Sequence variants of a minibinder against RsfS

The target was ribosomal silencing factor RsfS from Bacillota.

Target sequence: MENNREKIETILKACDEKKAYSFSVIDISNISTIADYFIICSVNNERQGEAVADEIINKMSKIGVKLIHKEGYQTKRWILLDYGFAVVHIFHKDERYVYDLEKLWSEGTDIDVEDYGIENWN

Starting binder sequence: SPARMRLQIERMEEVGAQPVDPDDLSPPEALAGLLFEAEEDVKEGILTEEEMAEIKRAFLEILMRMQEEARREQERRERERQ

The two are predicted to dock like this:
């Protein structure tokens, strides 16, 4: 859909406002029908991860995009938000590279988050 | 068909039950391969879109569980080095 830019921008701005970092956006539409995009970020603690997830849900609701599914383990060290067109992964920093999702989906196309006005930092 | 959907989910559960090694991506790669098979089943009319949605949910749940188990194994290995 041509409005995916607004949706991705909304997600990334919500993450950035809550100080998530190490953003990765991967176009996987040529690899799988599970989503068009994986949007991945890191947080420093479980409370921050919840705040990021809540802010994403709030902003996306305001532009009329409903959450399909939310997953999280009891530790909340990996929160997953499924929007259909994209799956958002919010990782505690110590979880981010255990399986390294970027390697698993490395045949996807990396998208530069600075194109959305977000400074990507570690 | 419901039977085909259950078979695909059972295969994913079997992959997810394998012993976890955080340095080995072959189980999550095998899980992704099963997802791709299910996507082909939809194109061939063997699975419905509703059945595919359930397989997608199972895939994501199993992947997240495997990641959590990998983290726990990594922490266990770190404790043993100390």
């Amino acid at each position: 859909m041509e409005n995916n830019r607004e949706k991705i921008e909304t997600i990334l701005k919500a993450c950035d406002e809550k100080k998530a970092y190490s953003f990765s956006v991967i176009d996987i539409s040529n690899i799988s029908t599970i989503a068009d995009y994986f949007i991945i970020c890191s947080v420093n603690n479980e409370r921050q991860g919840e705040a990021v997830a809540d802010e994403i849900i709030n902003k996306m609701s305001k532009i009329g995009v409903k959450l399909i599914h939310k997953e999280g383990y009891q530790t909340k060290r990996w929160i997953l938000l499924d929007y259909g067109f994209a799956v958002v992964h919010i990782f505690h920093k110590d979880e981010r590279y255990v399986y390294d999702l970027e390697k698993l989906w490395s045949e996807g196309t990396d998208i530069d988050v600075e194109d959305y006005g977000i400074e990507n930092w570690n | 068909s419901p039977a085909r959907m259950r078979l695909q989910i059972e295969r994913m559960e079997e992959v997810g039950a394998q012993p976890v090694d955080p340095d080995d991506l072959s189980p999550p790669e095998a899980l992704a391969g099963l997802l791709f098979e299910a996507e082909e089943d939809v194109k061939e009319g063997i699975l419905t879109e509703e059945e595919m949605a359930e397989i997608k949910r199972a895939f994501l749940e199993i992947l997240m569980r495997m990641q959590e188990e990998a983290r726990r194994e990594q922490e266990r290995r770190e404790r043993e080095r100390q």

All structures and binding effects here were computed, and experiments would be needed to confirm them.

Design 1. We began with two binder mutations in helix 3, p.Glu61Arg and p.Ala70Val. Glu61 had sat near the like-charged target Glu71, and Ala70 had touched target Tyr99. Predicted binding under this pair was improved, making it the best design so far. Arg61 formed a salt bridge with Glu71, while Val70 reached target Val98 as well as Tyr99. Binder Leu63 and Met66 also met Tyr99, and binder Gln67 gained a hydrogen bond to target Glu95. Relieved repulsion and fuller packing were both plausible causes, but neither mutation was tested alone.

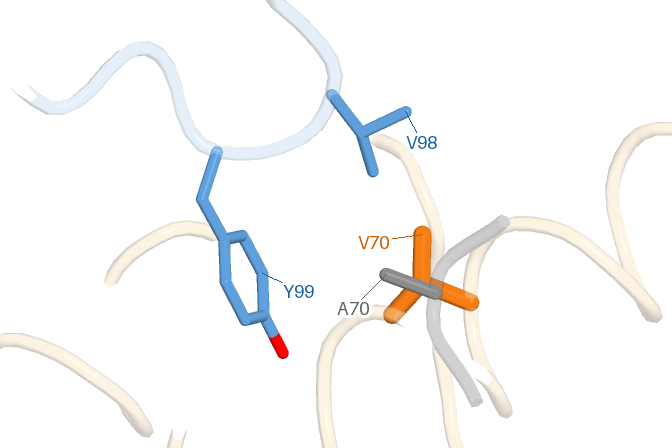
The p.Ala70Val site, with the old side chain in gray, the new one in orange, and target Val98 and Tyr99 in blue. Throughout, dashed lines are the polar contacts of just the one model drawn; the description keeps to bonds found in a majority of the models.

Design 2. Let's talk about p.Pro28Trp, in binder helix 2, where proline had rested against target Tyr99 and Leu104. It hurt predicted binding badly compared with the best design so far. No reliable bound arrangement emerged, perhaps because a site suited to proline's compact ring had no room for an indole.

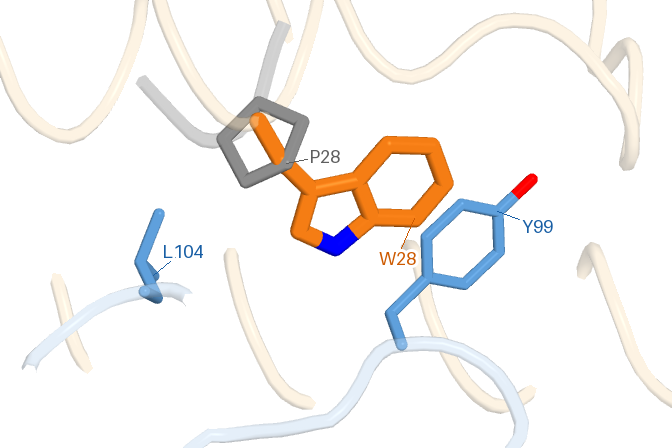
Binder mutation p.Pro28Trp beside target Tyr99 and Leu104.

Design 3. The mutation p.Arg71Glu reversed a charge in binder helix 3, where arginine had lain against target Glu95 and near the positive target Arg77. When introduced into the best design so far, it severely impaired modelled binding and was dropped. The binder could not be placed with confidence. A shorter, acidic side chain may have lost packing while repelling Glu95.

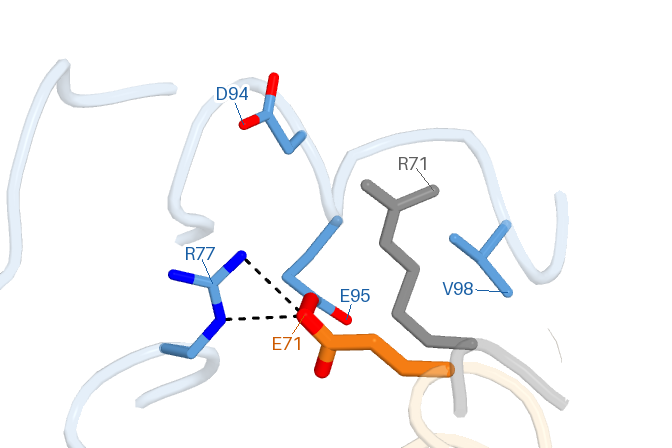
Binder mutation p.Arg71Glu with target Arg77, Asp94, Glu95 and Val98.

Design 4. Next came p.Gln67Phe in binder helix 3. The glutamine had touched target Trp78, Val98 and Tyr99 and made hydrogen bonds to target Glu95, including its backbone. For predicted binding, the mutation was very harmful, and the best design so far stood. The complex was too uncertain to read contacts from, but phenylalanine adds bulk and cannot make those hydrogen bonds, which probably mattered.

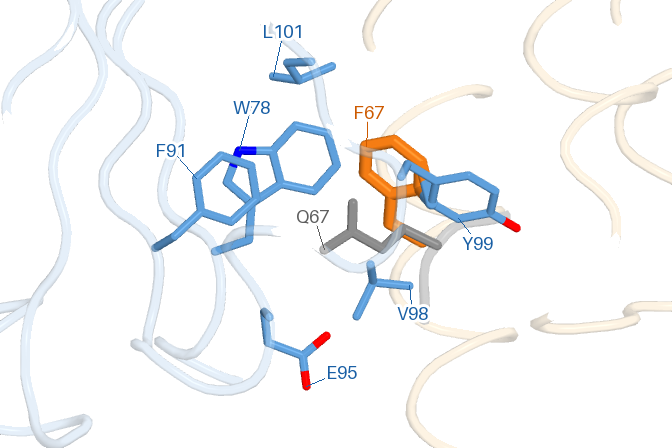
Binder mutation p.Gln67Phe among target Trp78, Phe91, Glu95, Val98 and Tyr99.

Design 5. With p.Arg71Gln, a neutral side chain replaced the binder arginine that had touched target Glu95 near target Arg77. This binder was a weaker predicted hit than the best design so far. Gln71 still touched Glu95, and the repulsion from Arg77 was gone, so the contacts did not readily explain the loss. Arginine's greater size may have been useful.

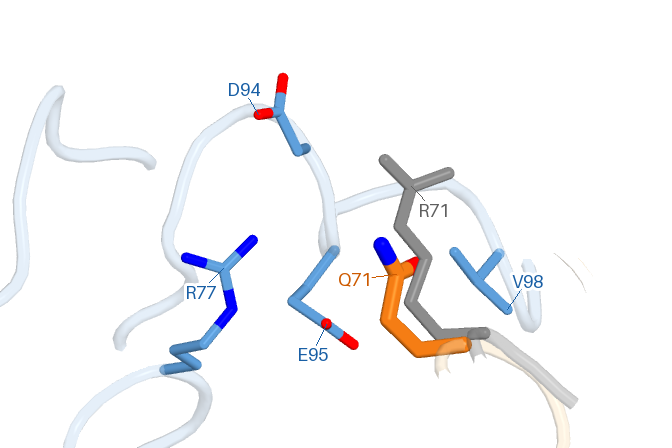
Binder mutation p.Arg71Gln near target Arg77, Asp94, Glu95 and Val98.

Design 6. The mutation p.Gln67Lys removed the binder amide that had bonded to target Glu95 amid target Trp78, Val98 and Tyr99. Computed binding was greatly impaired relative to the best design so far, and no dependable complex was obtained. Lysine can donate hydrogen bonds, but its different geometry and full charge probably suited this partly nonpolar site poorly.

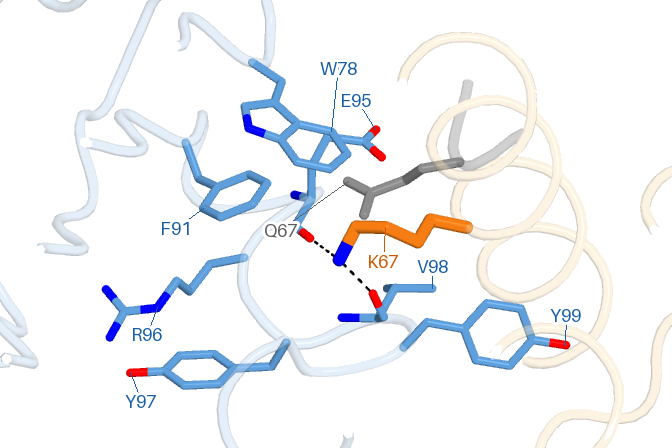
Binder mutation p.Gln67Lys with target Trp78, Phe91 and the stretch from Glu95 to Tyr99.

Design 7. Let's take p.Glu29Leu and p.Gln67Asn together. Glu29, in binder helix 2, had only grazed target Leu104, whereas Gln67 had bonded to target Glu95 and nestled against target Trp78, Val98 and Tyr99. The pair hurt predicted binding severely and was set aside. The binder's placement was unresolved. Asparagine's amide, one carbon closer to the backbone, may have fallen short of Glu95, although harm from Leu29 could not be excluded.

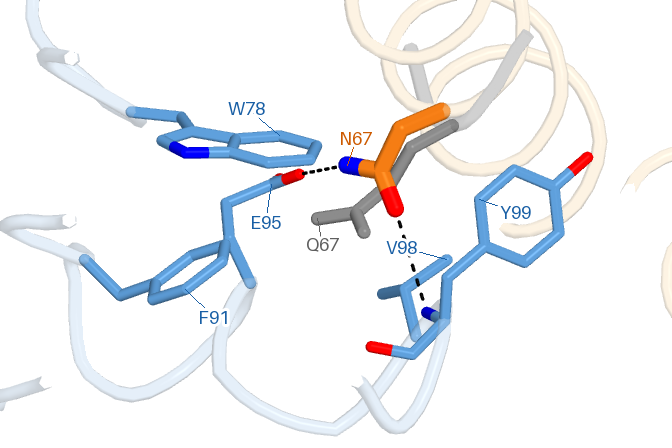
Binder mutation p.Gln67Asn among target Trp78, Phe91, Glu95, Val98 and Tyr99.

Design 8. In binder helix 2, p.Glu39Trp replaced a glutamate that had hydrogen-bonded to target loop residues Ser32 and Thr33, including the Thr33 backbone. When introduced into the best design so far, it sharply impaired predicted binding, leaving no trustworthy arrangement of the two proteins. A carboxylate can accept several hydrogen bonds from such a loop, and a bulky indole presumably could not substitute.

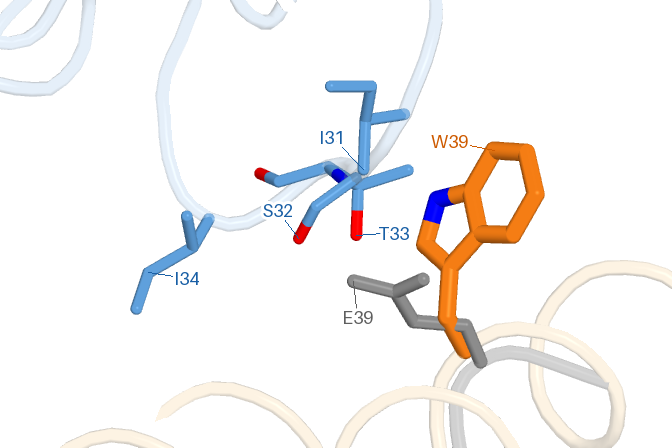
The p.Glu39Trp variant laid onto the earlier design's pose, with target Ile31, Ser32, Thr33 and Ile34.

Design 9. In binder helix 3, p.Leu60Trp replaced a leucine that had touched target Ile34 and Leu80. For predicted binding, this was highly beneficial, and it became the best design so far. Trp60 kept both contacts and added Phe38, Trp78 and His89 on the target's strands, while binder Leu25 picked up target Lys103. The broad ring apparently covered a largely hydrophobic surface that leucine had only partly filled.

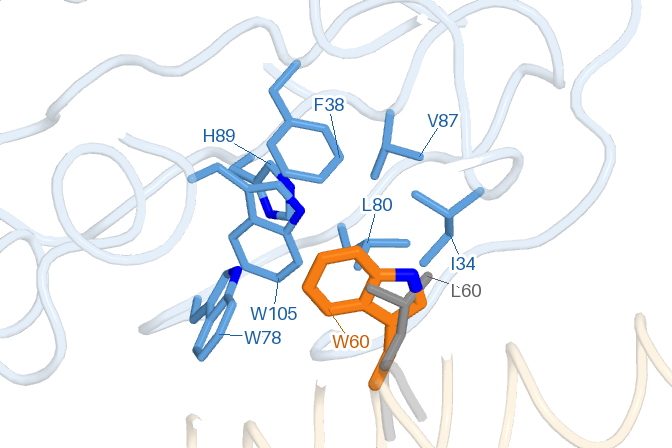
Binder mutation p.Leu60Trp with target Ile34, Phe38, Trp78, Leu80 and His89.

Design 10. This design combined p.Met66Ile and p.Arg71Tyr in binder helix 3. Met66 had touched target Tyr99, and Arg71 had lain against target Glu95 and Val98, near Arg77. The binder was a comparable predicted hit to the best design so far, and neither mutation was kept. Ile66 still met Tyr99, while Tyr71 hydrogen-bonded to Arg77 and covered target Asp94, Glu95 and Val98. Other changes may have offset those gains: binder Leu25 left target Lys103, binder Gln67 lost a hydrogen bond to Glu95, and binder Glu68 approached that same acidic residue.

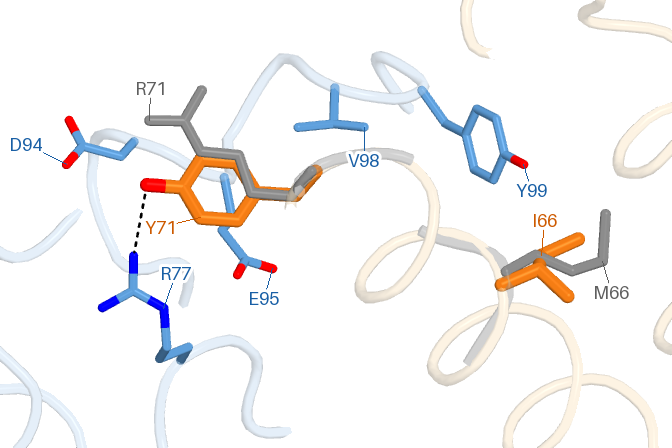
Binder mutations p.Arg71Tyr and p.Met66Ile with target Arg77, Asp94, Glu95, Val98 and Tyr99.

Design 11. Two binder aromatics changed through p.Phe36His and p.Phe59Trp. Phe36 in helix 2 had touched target Ile31, and Phe59 in helix 3 had touched target Ile34 and Trp105. Modelled binding under the pair was impaired relative to the best design so far. Trp59 retained both partners, but His36 made no lasting contact. Packing also lapsed between binder Leu25 and target Lys103, and between binder Glu39 and target Thr33. Losing nonpolar cover over Ile31 was a possible cause, though the two mutations were not separated.

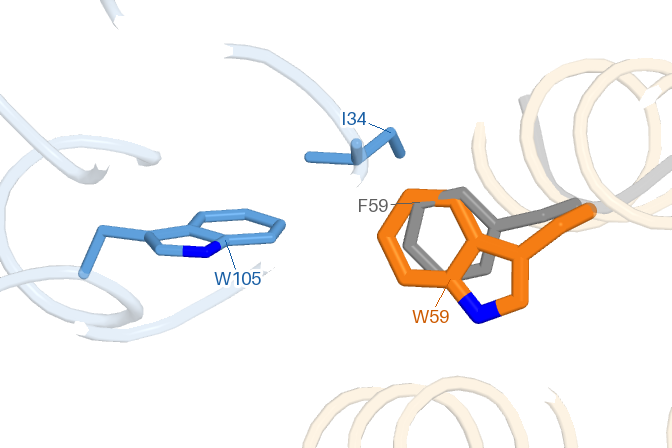
Binder mutation p.Phe59Trp beside target Ile34 and Trp105.

Design 12. Let's turn to p.Leu63Ser with p.Met66Phe, in binder helix 3. Both original residues had leaned on target Tyr99, and Leu63 also on target Trp78. The pair hurt predicted binding greatly, leaving the best design so far in place. Ser63 touched and hydrogen-bonded to Tyr99 but lost Trp78, Phe66 found no consistent partner, and binder Met64 gained target Gly72. The new hydrogen bond probably could not repay the hydrophobic packing lost across both positions.

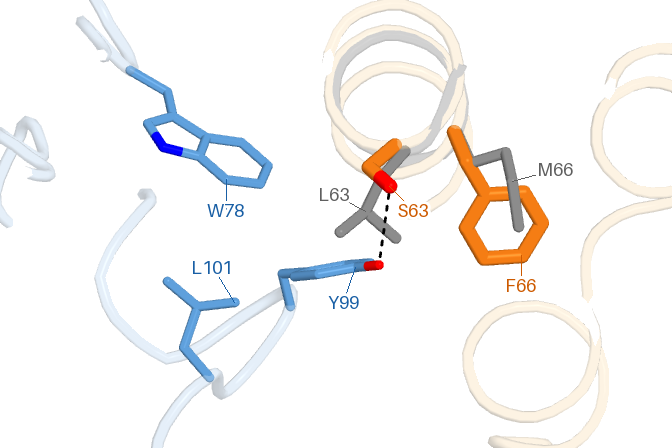
Binder mutations p.Leu63Ser and p.Met66Phe with target Trp78, Tyr99 and Leu101.

Design 13. Here p.Arg71Glu returned, now in the binder carrying Trp60, where arginine had touched target Glu95 and Val98 near Arg77. When introduced into this best design so far, it impaired predicted binding. Glu71 formed a salt bridge with Arg77, but lost Val98 and sat against the negative Glu95. Repulsion and reduced packing seemed to outweigh the new ion pair.

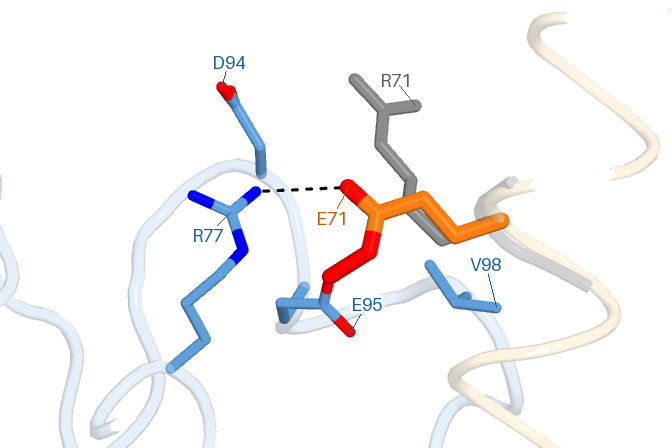
Binder mutation p.Arg71Glu beside target Arg77, Asp94, Glu95 and Val98.

Design 14. The mutation p.Met64Arg changed a residue in binder helix 3 that had lain across target Glu71, Trp78 and Leu80. For computed binding, it was very harmful compared with the best design so far. Arg64 made a salt bridge with Glu71 and kept Trp78, but lost Leu80. Binder Leu25 and Phe36 also lost target Lys103 and Ile31, respectively. This spot likely needed nonpolar packing more than a complementary charge.

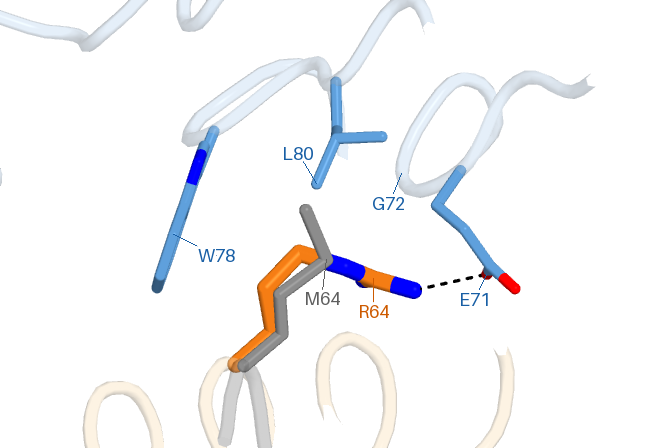
Binder mutation p.Met64Arg with target Glu71, Gly72, Trp78 and Leu80.

Design 15. In binder helix 2, p.Ala32Ile replaced an alanine that had made no persistent contact with the target. This binder was a stronger predicted hit than the best design so far and took its place. Ile32 reached Leu104 and Trp105 on a target helix. The larger, branched side chain probably closed a gap, extending the hydrophobic interface.

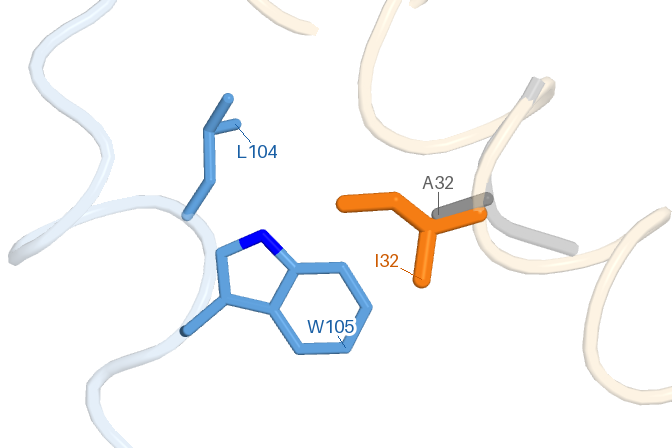
Binder mutation p.Ala32Ile beside target Leu104 and Trp105.

Design 16. In binder helix 3, p.Lys56Thr replaced a lysine that had touched target Ile34 and hydrogen-bonded to the backbone of target Thr33. Predicted binding was roughly preserved, and the best design so far was retained. Thr56 kept Ile34 without the hydrogen bond, while binder Phe36 lost target Ile31 and binder Phe59 lost Ile34. The contacts did not explain why these losses cost so little.

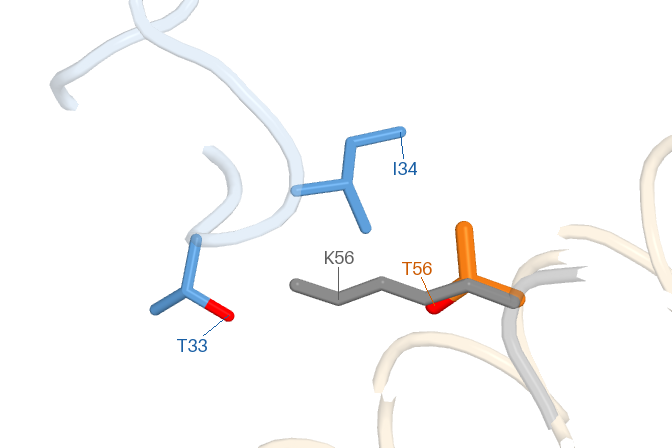
Binder mutation p.Lys56Thr beside target Thr33 and Ile34.

The best overall was design 15, carrying p.Ala32Ile, p.Leu60Trp, p.Glu61Arg and p.Ala70Val. It ranked far above the starting binder in predicted binding, and its interface was modelled with confidence.

Final binder sequence: SPARMRLQIERMEEVGAQPVDPDDLSPPEALIGLLFEAEEDVKEGILTEEEMAEIKRAFWRILMRMQEEVRREQERRERERQ

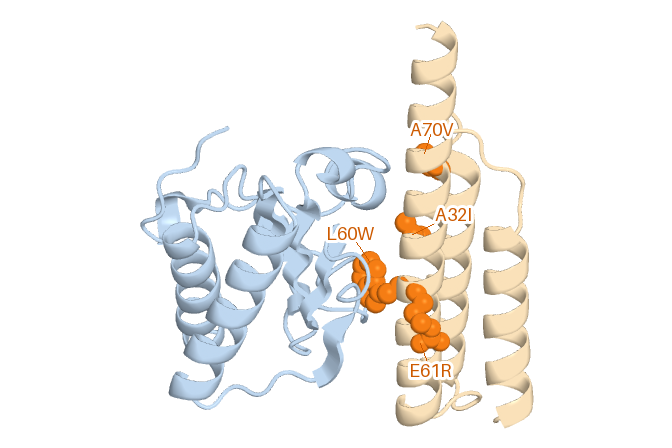
The whole final complex, with the target in pale blue, the binder in pale orange, and side chains that differ from the start as orange spheres.

So what did this target want? The predictions favored a broad hydrophobic face on binder helices 2 and 3. The clearest gains came from tryptophan at 60, spanning target Ile34, Phe38, Trp78, Leu80 and His89, and isoleucine at 32, against target Leu104 and Trp105. They also favored compact Pro28 and nonpolar Met64 in the binder. Support for binder Phe36, Leu63, Arg61 and Val70 came only from paired mutations, and in the final model Arg61 touched target Glu71 without the earlier salt bridge.

Around that face, the predictions favored two polar anchors: binder Glu39 at target Ser32 and Thr33, and binder Gln67 at target Glu95. Binder position 71 appeared to suit a large side chain, either arginine or, alongside Ile66, tyrosine, while position 56 tolerated threonine. The things to avoid in the binder were tryptophan at 28 or 39, replacing Gln67, glutamate or glutamine at 71, and giving up hydrophobic packing at 63 or 64 for a hydrogen bond or salt bridge.